# Minibinder variants against a Mannheimia haemolytica UPF0231 protein

The target is the UPF0231 protein in the hemN 3' region of Mannheimia haemolytica.

Target sequence: MEYQFTHSIHGVVAKCSMDHEAFARWLNAEITENPSQLAPIFAEIEKCRAAFPNHYECVFEGREYSLYFDYDEVMAKANNLDAAFDDEEMEEGFQFYNEESIAFCGLDDFEKFLKAYQHFVQTYH

Starting binder sequence: SPNLEGLSPEERRERRQKELAWELAILLIMAMVLERKIRRGQISREKAERLLREYEERFRELEAEADAQALKRRAKRLLERIRALVA

Nothing here is measured in a lab: both the structures and the effects of mutations are computer predictions.

## Candidate 1: K37H and R73F

The binder takes K37H in helix 1 and R73F in helix 3, and it ranks lower than the starting design. Originally, binder Lys37 and Arg73 form salt bridges with target Asp86 and Asp72, respectively. The candidate cannot be placed reliably on the target, so its contacts are unknown. Losing two positive charges that face acidic residues is a plausible cause, though their effects cannot be separated. The starting design remains the current lead.

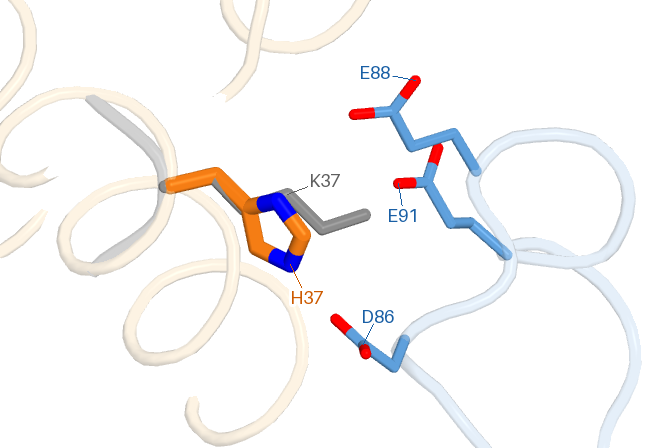
K37H is overlaid on the starting pose, with the old side chain in gray, the new one in orange, and target Asp86, Glu88 and Glu91 in blue. Dashes in these pictures mark polar contacts in a single prediction; the description keeps to bonds found in a majority of the models.

## Candidate 2: V33N and R77S

With V33N in helix 1 and R77S in helix 3, the modelled interaction is essentially unchanged. Binder Val33 only grazes target Asp82 and Asp86, whereas asparagine hydrogen-bonds to the backbone of target Asp82 and Phe85. The short serine gives up binder Arg77's contact with target His55 and its salt bridge to target Asp70. Gain and loss may cancel, or both may be small. Neither mutation is kept.

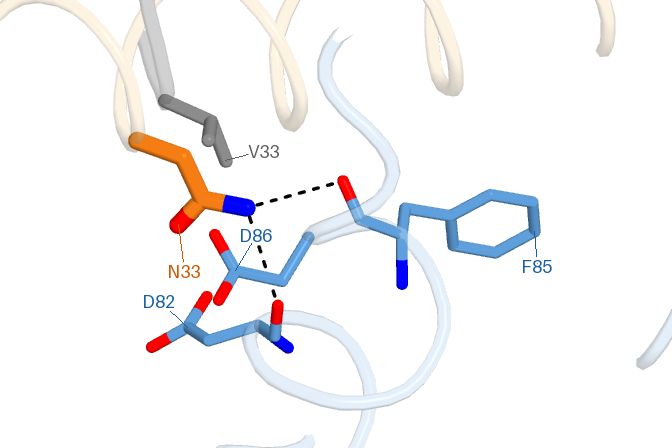
V33N is shown with target Asp82, Phe85 and Asp86.

## Candidate 3: K37M and R73Y

Pairing K37M in helix 1 with R73Y in helix 3 gives a candidate that scores far below the current lead. No trustworthy pose emerges. Methionine and tyrosine are uncharged, so neither can replace the salt bridges to target Asp86 and Asp72. Together with candidate 1, this suggests that at least one of the two charges matters. The binder retains Lys37 and Arg73.

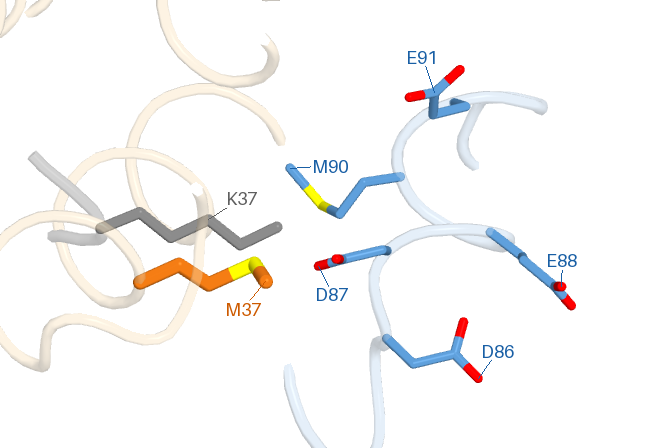
K37M is shown with target Asp86, Asp87, Glu88, Met90 and Glu91.

## Candidate 4: W22Y and I26M

W22Y and I26M, both in helix 1, are together predicted to be harmless, with no clear benefit. Binder Tyr22 keeps the tryptophan's contact with target Tyr97 but loses target Ile102. Binder Met26 picks up that isoleucine while still resting against target Phe85, so coverage of this hydrophobic patch seems merely redistributed. Added contacts elsewhere, including binder Leu51 with target Glu88 and binder Glu54 with target Met90, do not lift the ranking. The pair is set aside.

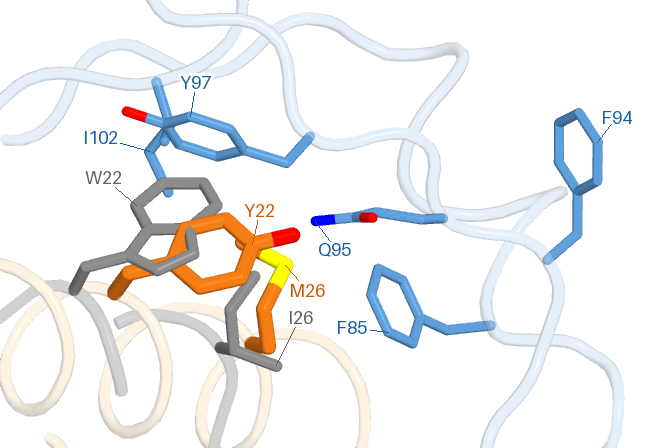
W22Y and I26M appear with target Phe85, Phe94, Tyr97 and Ile102.

## Candidate 5: W22M

W22M in helix 1 ranks about level with the current lead. The methionine lies against target Tyr97, as the tryptophan does, but no longer reaches target Ile102. Elsewhere, binder Arg74 gains a hydrogen bond to the backbone of target Glu73. A large aromatic ring appears dispensable at binder position 22. The current lead is unchanged.

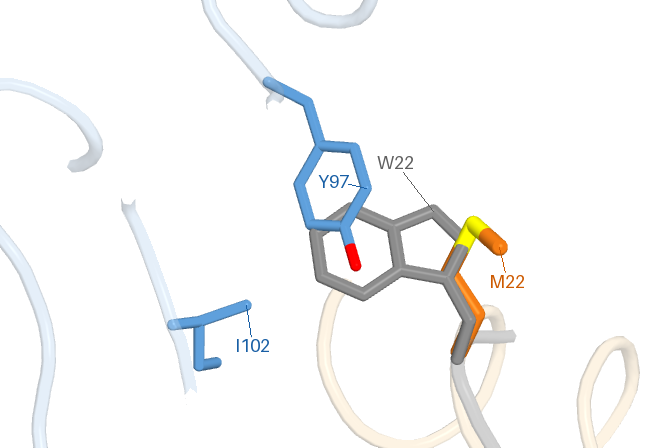
W22M is drawn beside target Tyr97 and Ile102.

## Candidate 6: L71R

L71R goes into helix 3, and the modelled interaction gets much stronger. Binder Leu71 sits against target Phe104, and arginine preserves that contact while adding a salt bridge to target Glu73. Arginine probably suits this spot because its hydrocarbon stem can cover an aromatic ring while its charged tip reaches the neighbouring acid. Nearby, binder Ala70 now meets target Asp72, and binder Arg74 hydrogen-bonds to the backbone of target Glu73. This candidate becomes the current lead.

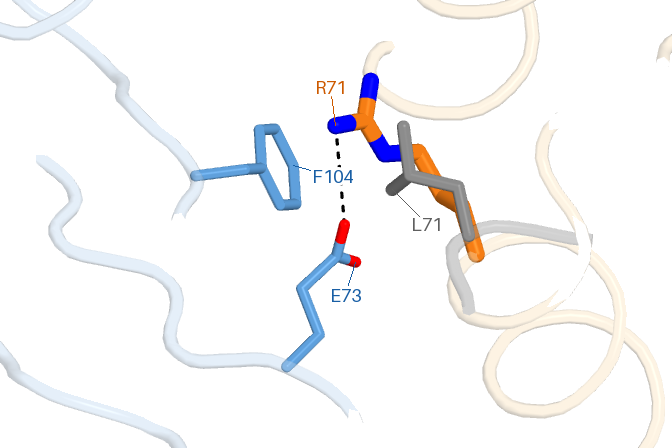
L71R is shown with target Glu73 and Phe104.

## Candidate 7: E54K and R71L

This candidate combines E54K in helix 2 with R71L in helix 3 and ranks far lower. Binder Glu54 only brushes target Met90, while the lysine lies against target Glu91 and hydrogen-bonds to its backbone. Binder Leu71 still touches target Phe104 but cannot form the salt bridge to target Glu73, and binder Ile26 loses target Phe85. Given candidate 6, the reversion could account for the drop, leaving the effect of E54K uncertain. Neither mutation carries forward.

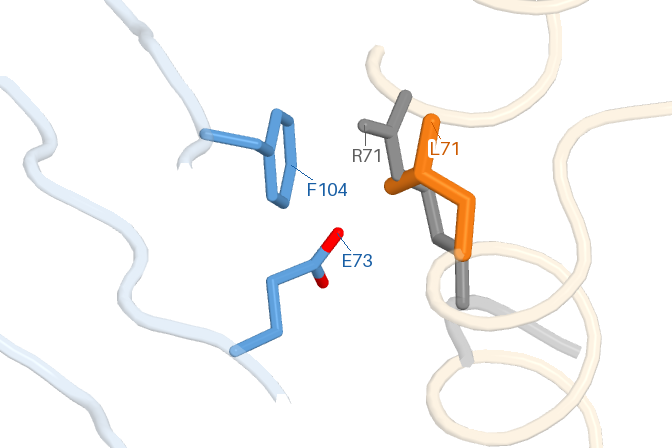
R71L is shown with target Glu73 and Phe104.

## Candidate 8: I26M and I29V

With I26M and I29V in helix 1, the binder scores above the current lead. Binder Ile26 contacts target Phe85 and Tyr97, and the longer, flexible methionine extends this to target Phe94 and Ile102. Binder Val29 gives up that same isoleucine but stays against target Lys77, Leu81 and Phe85. A salt bridge from binder Arg74 to target Asp70 disappears. The two new side chains may share the hydrophobic surface more comfortably, but neither is tested alone. Both enter the current lead.

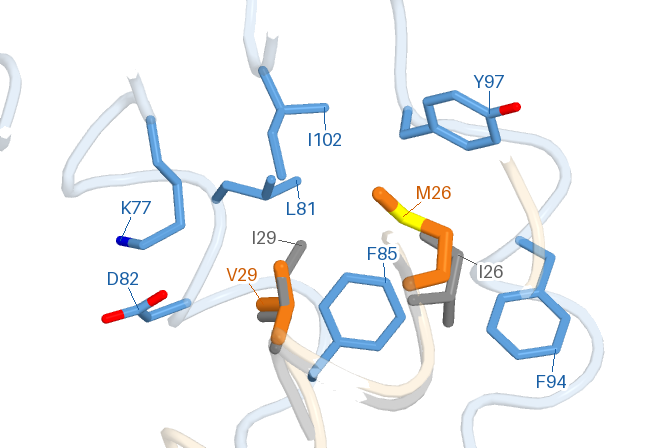
I26M and I29V appear with target Lys77, Leu81, Phe85, Phe94, Tyr97 and Ile102.

## Candidate 9: A25Y

A25Y in helix 1 is predicted to be very harmful. Binder Ala25 sits against Phe104 on a target strand, and tyrosine touches both that residue and target Ile102. Binder Arg74 regains its salt bridge to target Asp70, while binder Ala70 loses target Asp72. A likely reading is that the bulky ring keeps the helix from seating closely, which would outweigh its extra contact. The alanine stays.

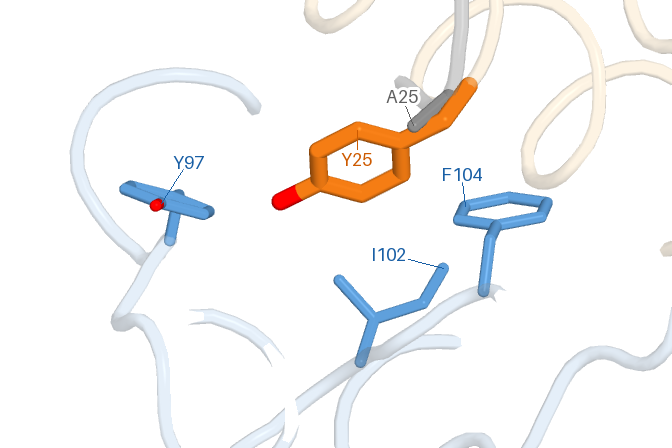
A25Y is drawn with target Tyr97, Ile102 and Phe104.

## Candidate 10: K47E

K47E reverses a charge in helix 2 and leaves the ranking about where it is. Neither lysine nor glutamate holds a persistent contact with the target in this comparison, which probably explains the tolerance. The mutation is not adopted.

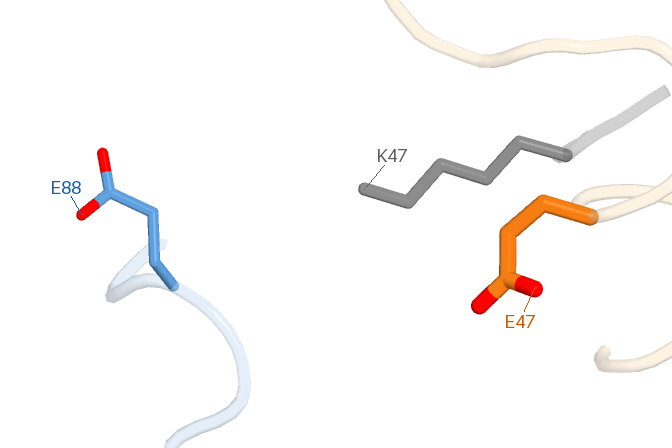
K47E is shown with target Glu88.

## Candidate 11: V29K

After V29K in helix 1, the modelled interaction gets much weaker. Binder Val29 nestles among target Lys77, Leu81 and Phe85. Lysine keeps only the leucine contact, adding target Ile102 and a hydrogen bond to target Ser101. The binder shifts position, breaking the salt bridges from its Lys18 to target Asp19 and from its Arg81 to target Glu57. A long, positive side chain probably fits poorly in a largely hydrophobic site bordered by another lysine. Valine is retained.

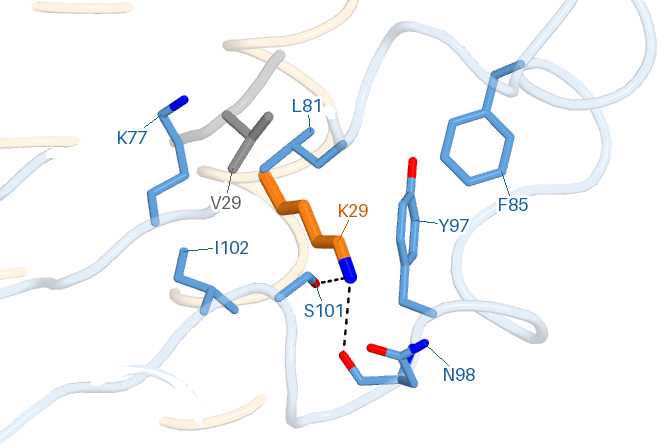
V29K appears with target Lys77, Leu81, Phe85, Ser101 and Ile102.

## Candidate 12: V29F

V29F, at the same helix 1 position, scores far below the current lead. Phenylalanine keeps the valine's partners and also reaches target Asp82. Around it, binder Val33 trades target Asp82 for Met90, binder Ala70 loses target Glu73, and binder Arg36 ends up near the like charge of target Lys77. The ring appears too large for the site, so hydrophobicity alone seems insufficient. The current lead stands.

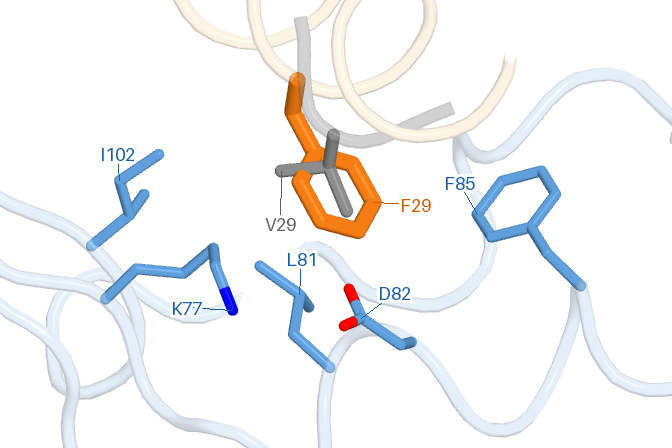
V29F is shown with target Lys77, Leu81, Asp82, Phe85 and Ile102.

## Candidate 13: E23L and A25M

Helix 1 receives E23L and A25M, and the candidate ranks far lower. In the current lead, binder Glu23 has only a glancing contact with target Phe94, and binder Ala25 rests on target Phe104. The candidate's placement is too uncertain to assign new contacts. Crowding at binder position 25 would agree with candidate 9, although E23L may also contribute. Both mutations are dropped.

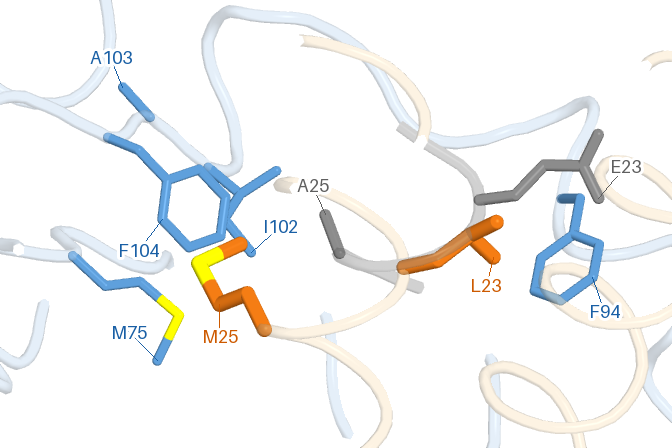
E23L and A25M are overlaid on the current lead's pose, with target Met75, Phe94, Ile102 and Phe104.

## Candidate 14: K18R and V29E

The helix 1 pair K18R and V29E is predicted to be harmful. Binder Arg18 preserves the lysine's salt bridge to target Asp19. Binder Glu29 keeps the valine's neighbours, forms a salt bridge with target Lys77 and hydrogen-bonds to the backbone of target Asp82, but it also approaches that aspartate's negative charge. Repulsion and the cost of burying a carboxylate may outweigh the new bonds, though V29E is not tested alone. Neither mutation is kept.

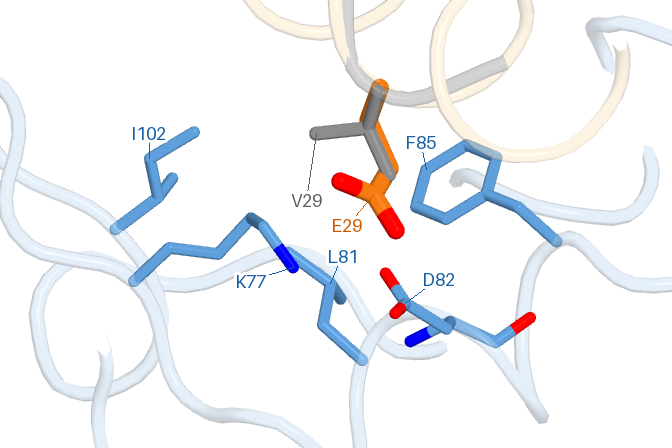
V29E is drawn with target Lys77, Leu81, Asp82, Phe85 and Ile102.

## Candidate 15: W22Q and M30A

W22Q and M30A put smaller side chains into helix 1, and the modelled interaction gets stronger. Binder Gln22 keeps target Tyr97 but lets go of target Glu99 and Ile102. Binder Ala30 keeps target Phe85 but releases target Phe94. Their neighbours gain ground: binder Glu23 settles against target Phe94, and binder Met26 additionally reaches target Leu81 and Phe96. Removing bulk may let the target's hydrophobic residues close around that methionine, though the credit cannot be divided. This candidate becomes the current lead.

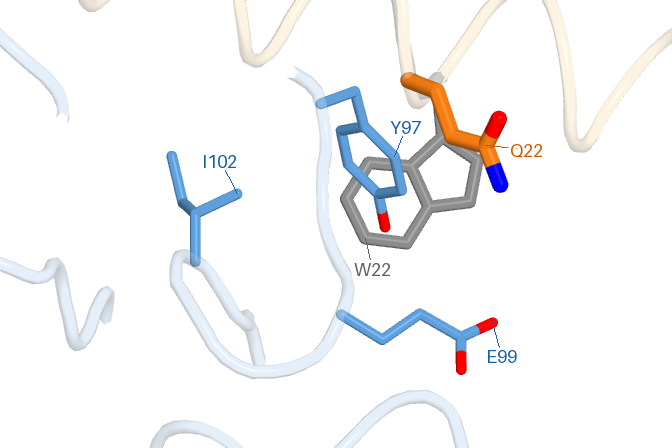
W22Q is shown with target Tyr97, Glu99 and Ile102.

## Candidate 16: L27F and R81K

Combining L27F in helix 1 with R81K in helix 3 makes no appreciable difference to the ranking. Binder position 27 switches from target Phe94 to Met90, and binder Lys81 does not maintain the arginine's salt bridge to target Glu57. Binder Lys37 and Tyr55 gain hydrogen bonds to the backbone of target Asp86 and Glu88, respectively, while binder Glu54 loses target Met90. These exchanges may balance out, and the pair is not adopted.

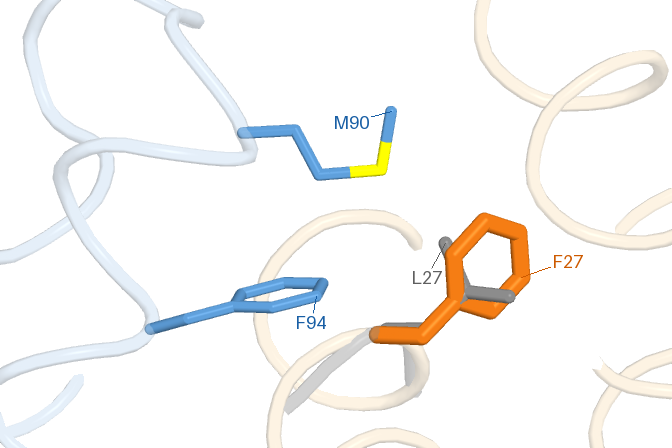
L27F appears with target Met90 and Phe94.

## Candidate 17: R71P

R71P in helix 3 scores below the current lead. Proline still touches target Phe104, but the salt bridge to target Glu73 is gone, as is binder Ala70's contact with target Asp72. New helix 1 contacts, including binder Leu28 with target Met75, do not compensate. The missing charge is a likely cause, as with leucine here, and proline may also strain the helix. Arginine stays.

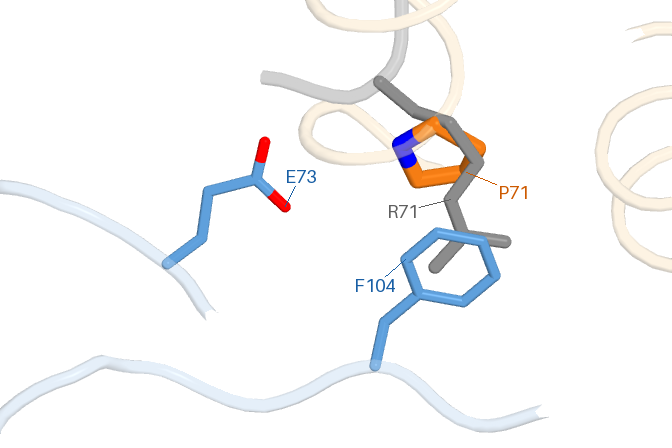
R71P is shown with target Glu73 and Phe104.

## Candidate 18: R58A and R71P

When R58A in helix 2 accompanies R71P in helix 3, the binder ranks lower. Binder Ala58 still contacts target Met90, as the arginine does. Binder Pro71 again keeps target Phe104 without bridging to target Glu73, and binder Met26 and Leu27 lose target Phe96 and Phe94, respectively. The outcome resembles that of R71P alone, so R58A shows no clear effect of its own. The current lead is unchanged.

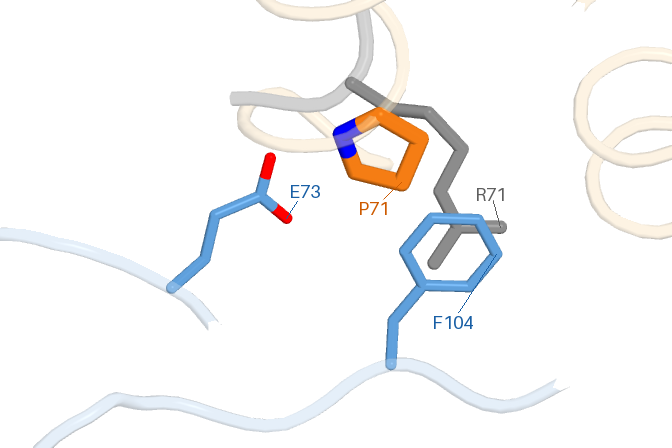
R71P in this candidate is drawn beside target Glu73 and Phe104.

## Candidate 19: Q22W and R71P

With Q22W in helix 1 and R71P in helix 3, the modelled interaction gets weaker. Binder Trp22 adds target Asn98 and Ile102 to the glutamine's contact with target Tyr97, but binder Met26 and Leu27 again lose target Phe96 and Phe94. Binder Pro71 touches target Phe104 and lacks the salt bridge to target Glu73. The larger ring apparently cannot make up for the proline, and neither mutation is kept.

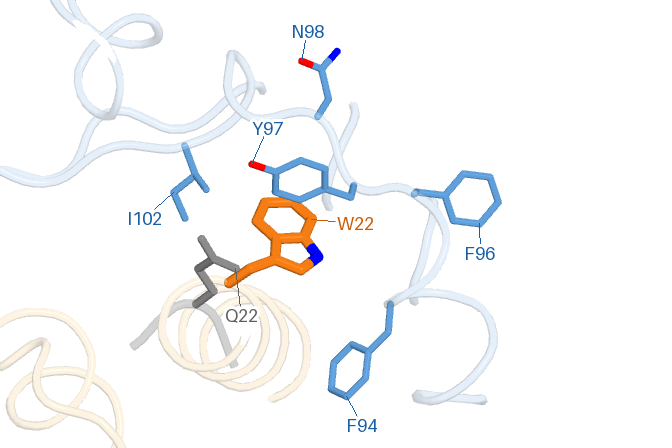
Q22W appears with target Phe94, Phe96, Tyr97, Asn98 and Ile102.

## The final design

Candidate 15 is the best overall and ranks far higher than the starting design, with a confidently predicted interface. It carries W22Q, I26M, I29V, M30A and L71R.

Final binder sequence: SPNLEGLSPEERRERRQKELAQELAMLLVAAMVLERKIRRGQISREKAERLLREYEERFRELEAEADAQARKRRAKRLLERIRALVA

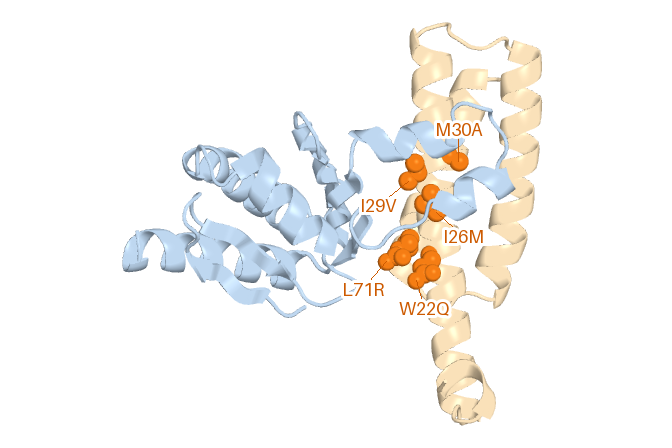
The whole final complex shows the target in pale blue and the binder in pale orange, with side chains that differ from the start as orange spheres.

## What this target wants from a binder

The predictions favor a closely fitted hydrophobic face on binder helix 1. A flexible methionine at binder position 26 spans target Leu81, Phe85, Phe94, Phe96 and Tyr97. Beside it, they favor alanine at binder position 25, against target Phe104, and a compact aliphatic residue such as valine at binder position 29. Binder position 22 accepts several side chains, and glutamine there is favored in combination with Ala30.

Around this core, the predictions favor positive charges facing the target's acids. The clearest case is binder Arg71, which both covers target Phe104 and pairs with target Glu73. Binder Lys37 and Arg73, tested only together, pair with target Glu88 and Asp72 in the final model. Binder Lys18, Arg36, Lys47, Arg77 and Arg81 also form salt bridges there, though candidates that replace one of the last three show little predicted change.

The predictions disfavor bulk at binder position 25, a charge or an aromatic ring at 29, leucine or proline at 71, and removing the charges at 37 and 73 together. Extra contacts alone do not ensure a stronger modelled interaction: the favored side chains appear to match both the space available and the nearby charge.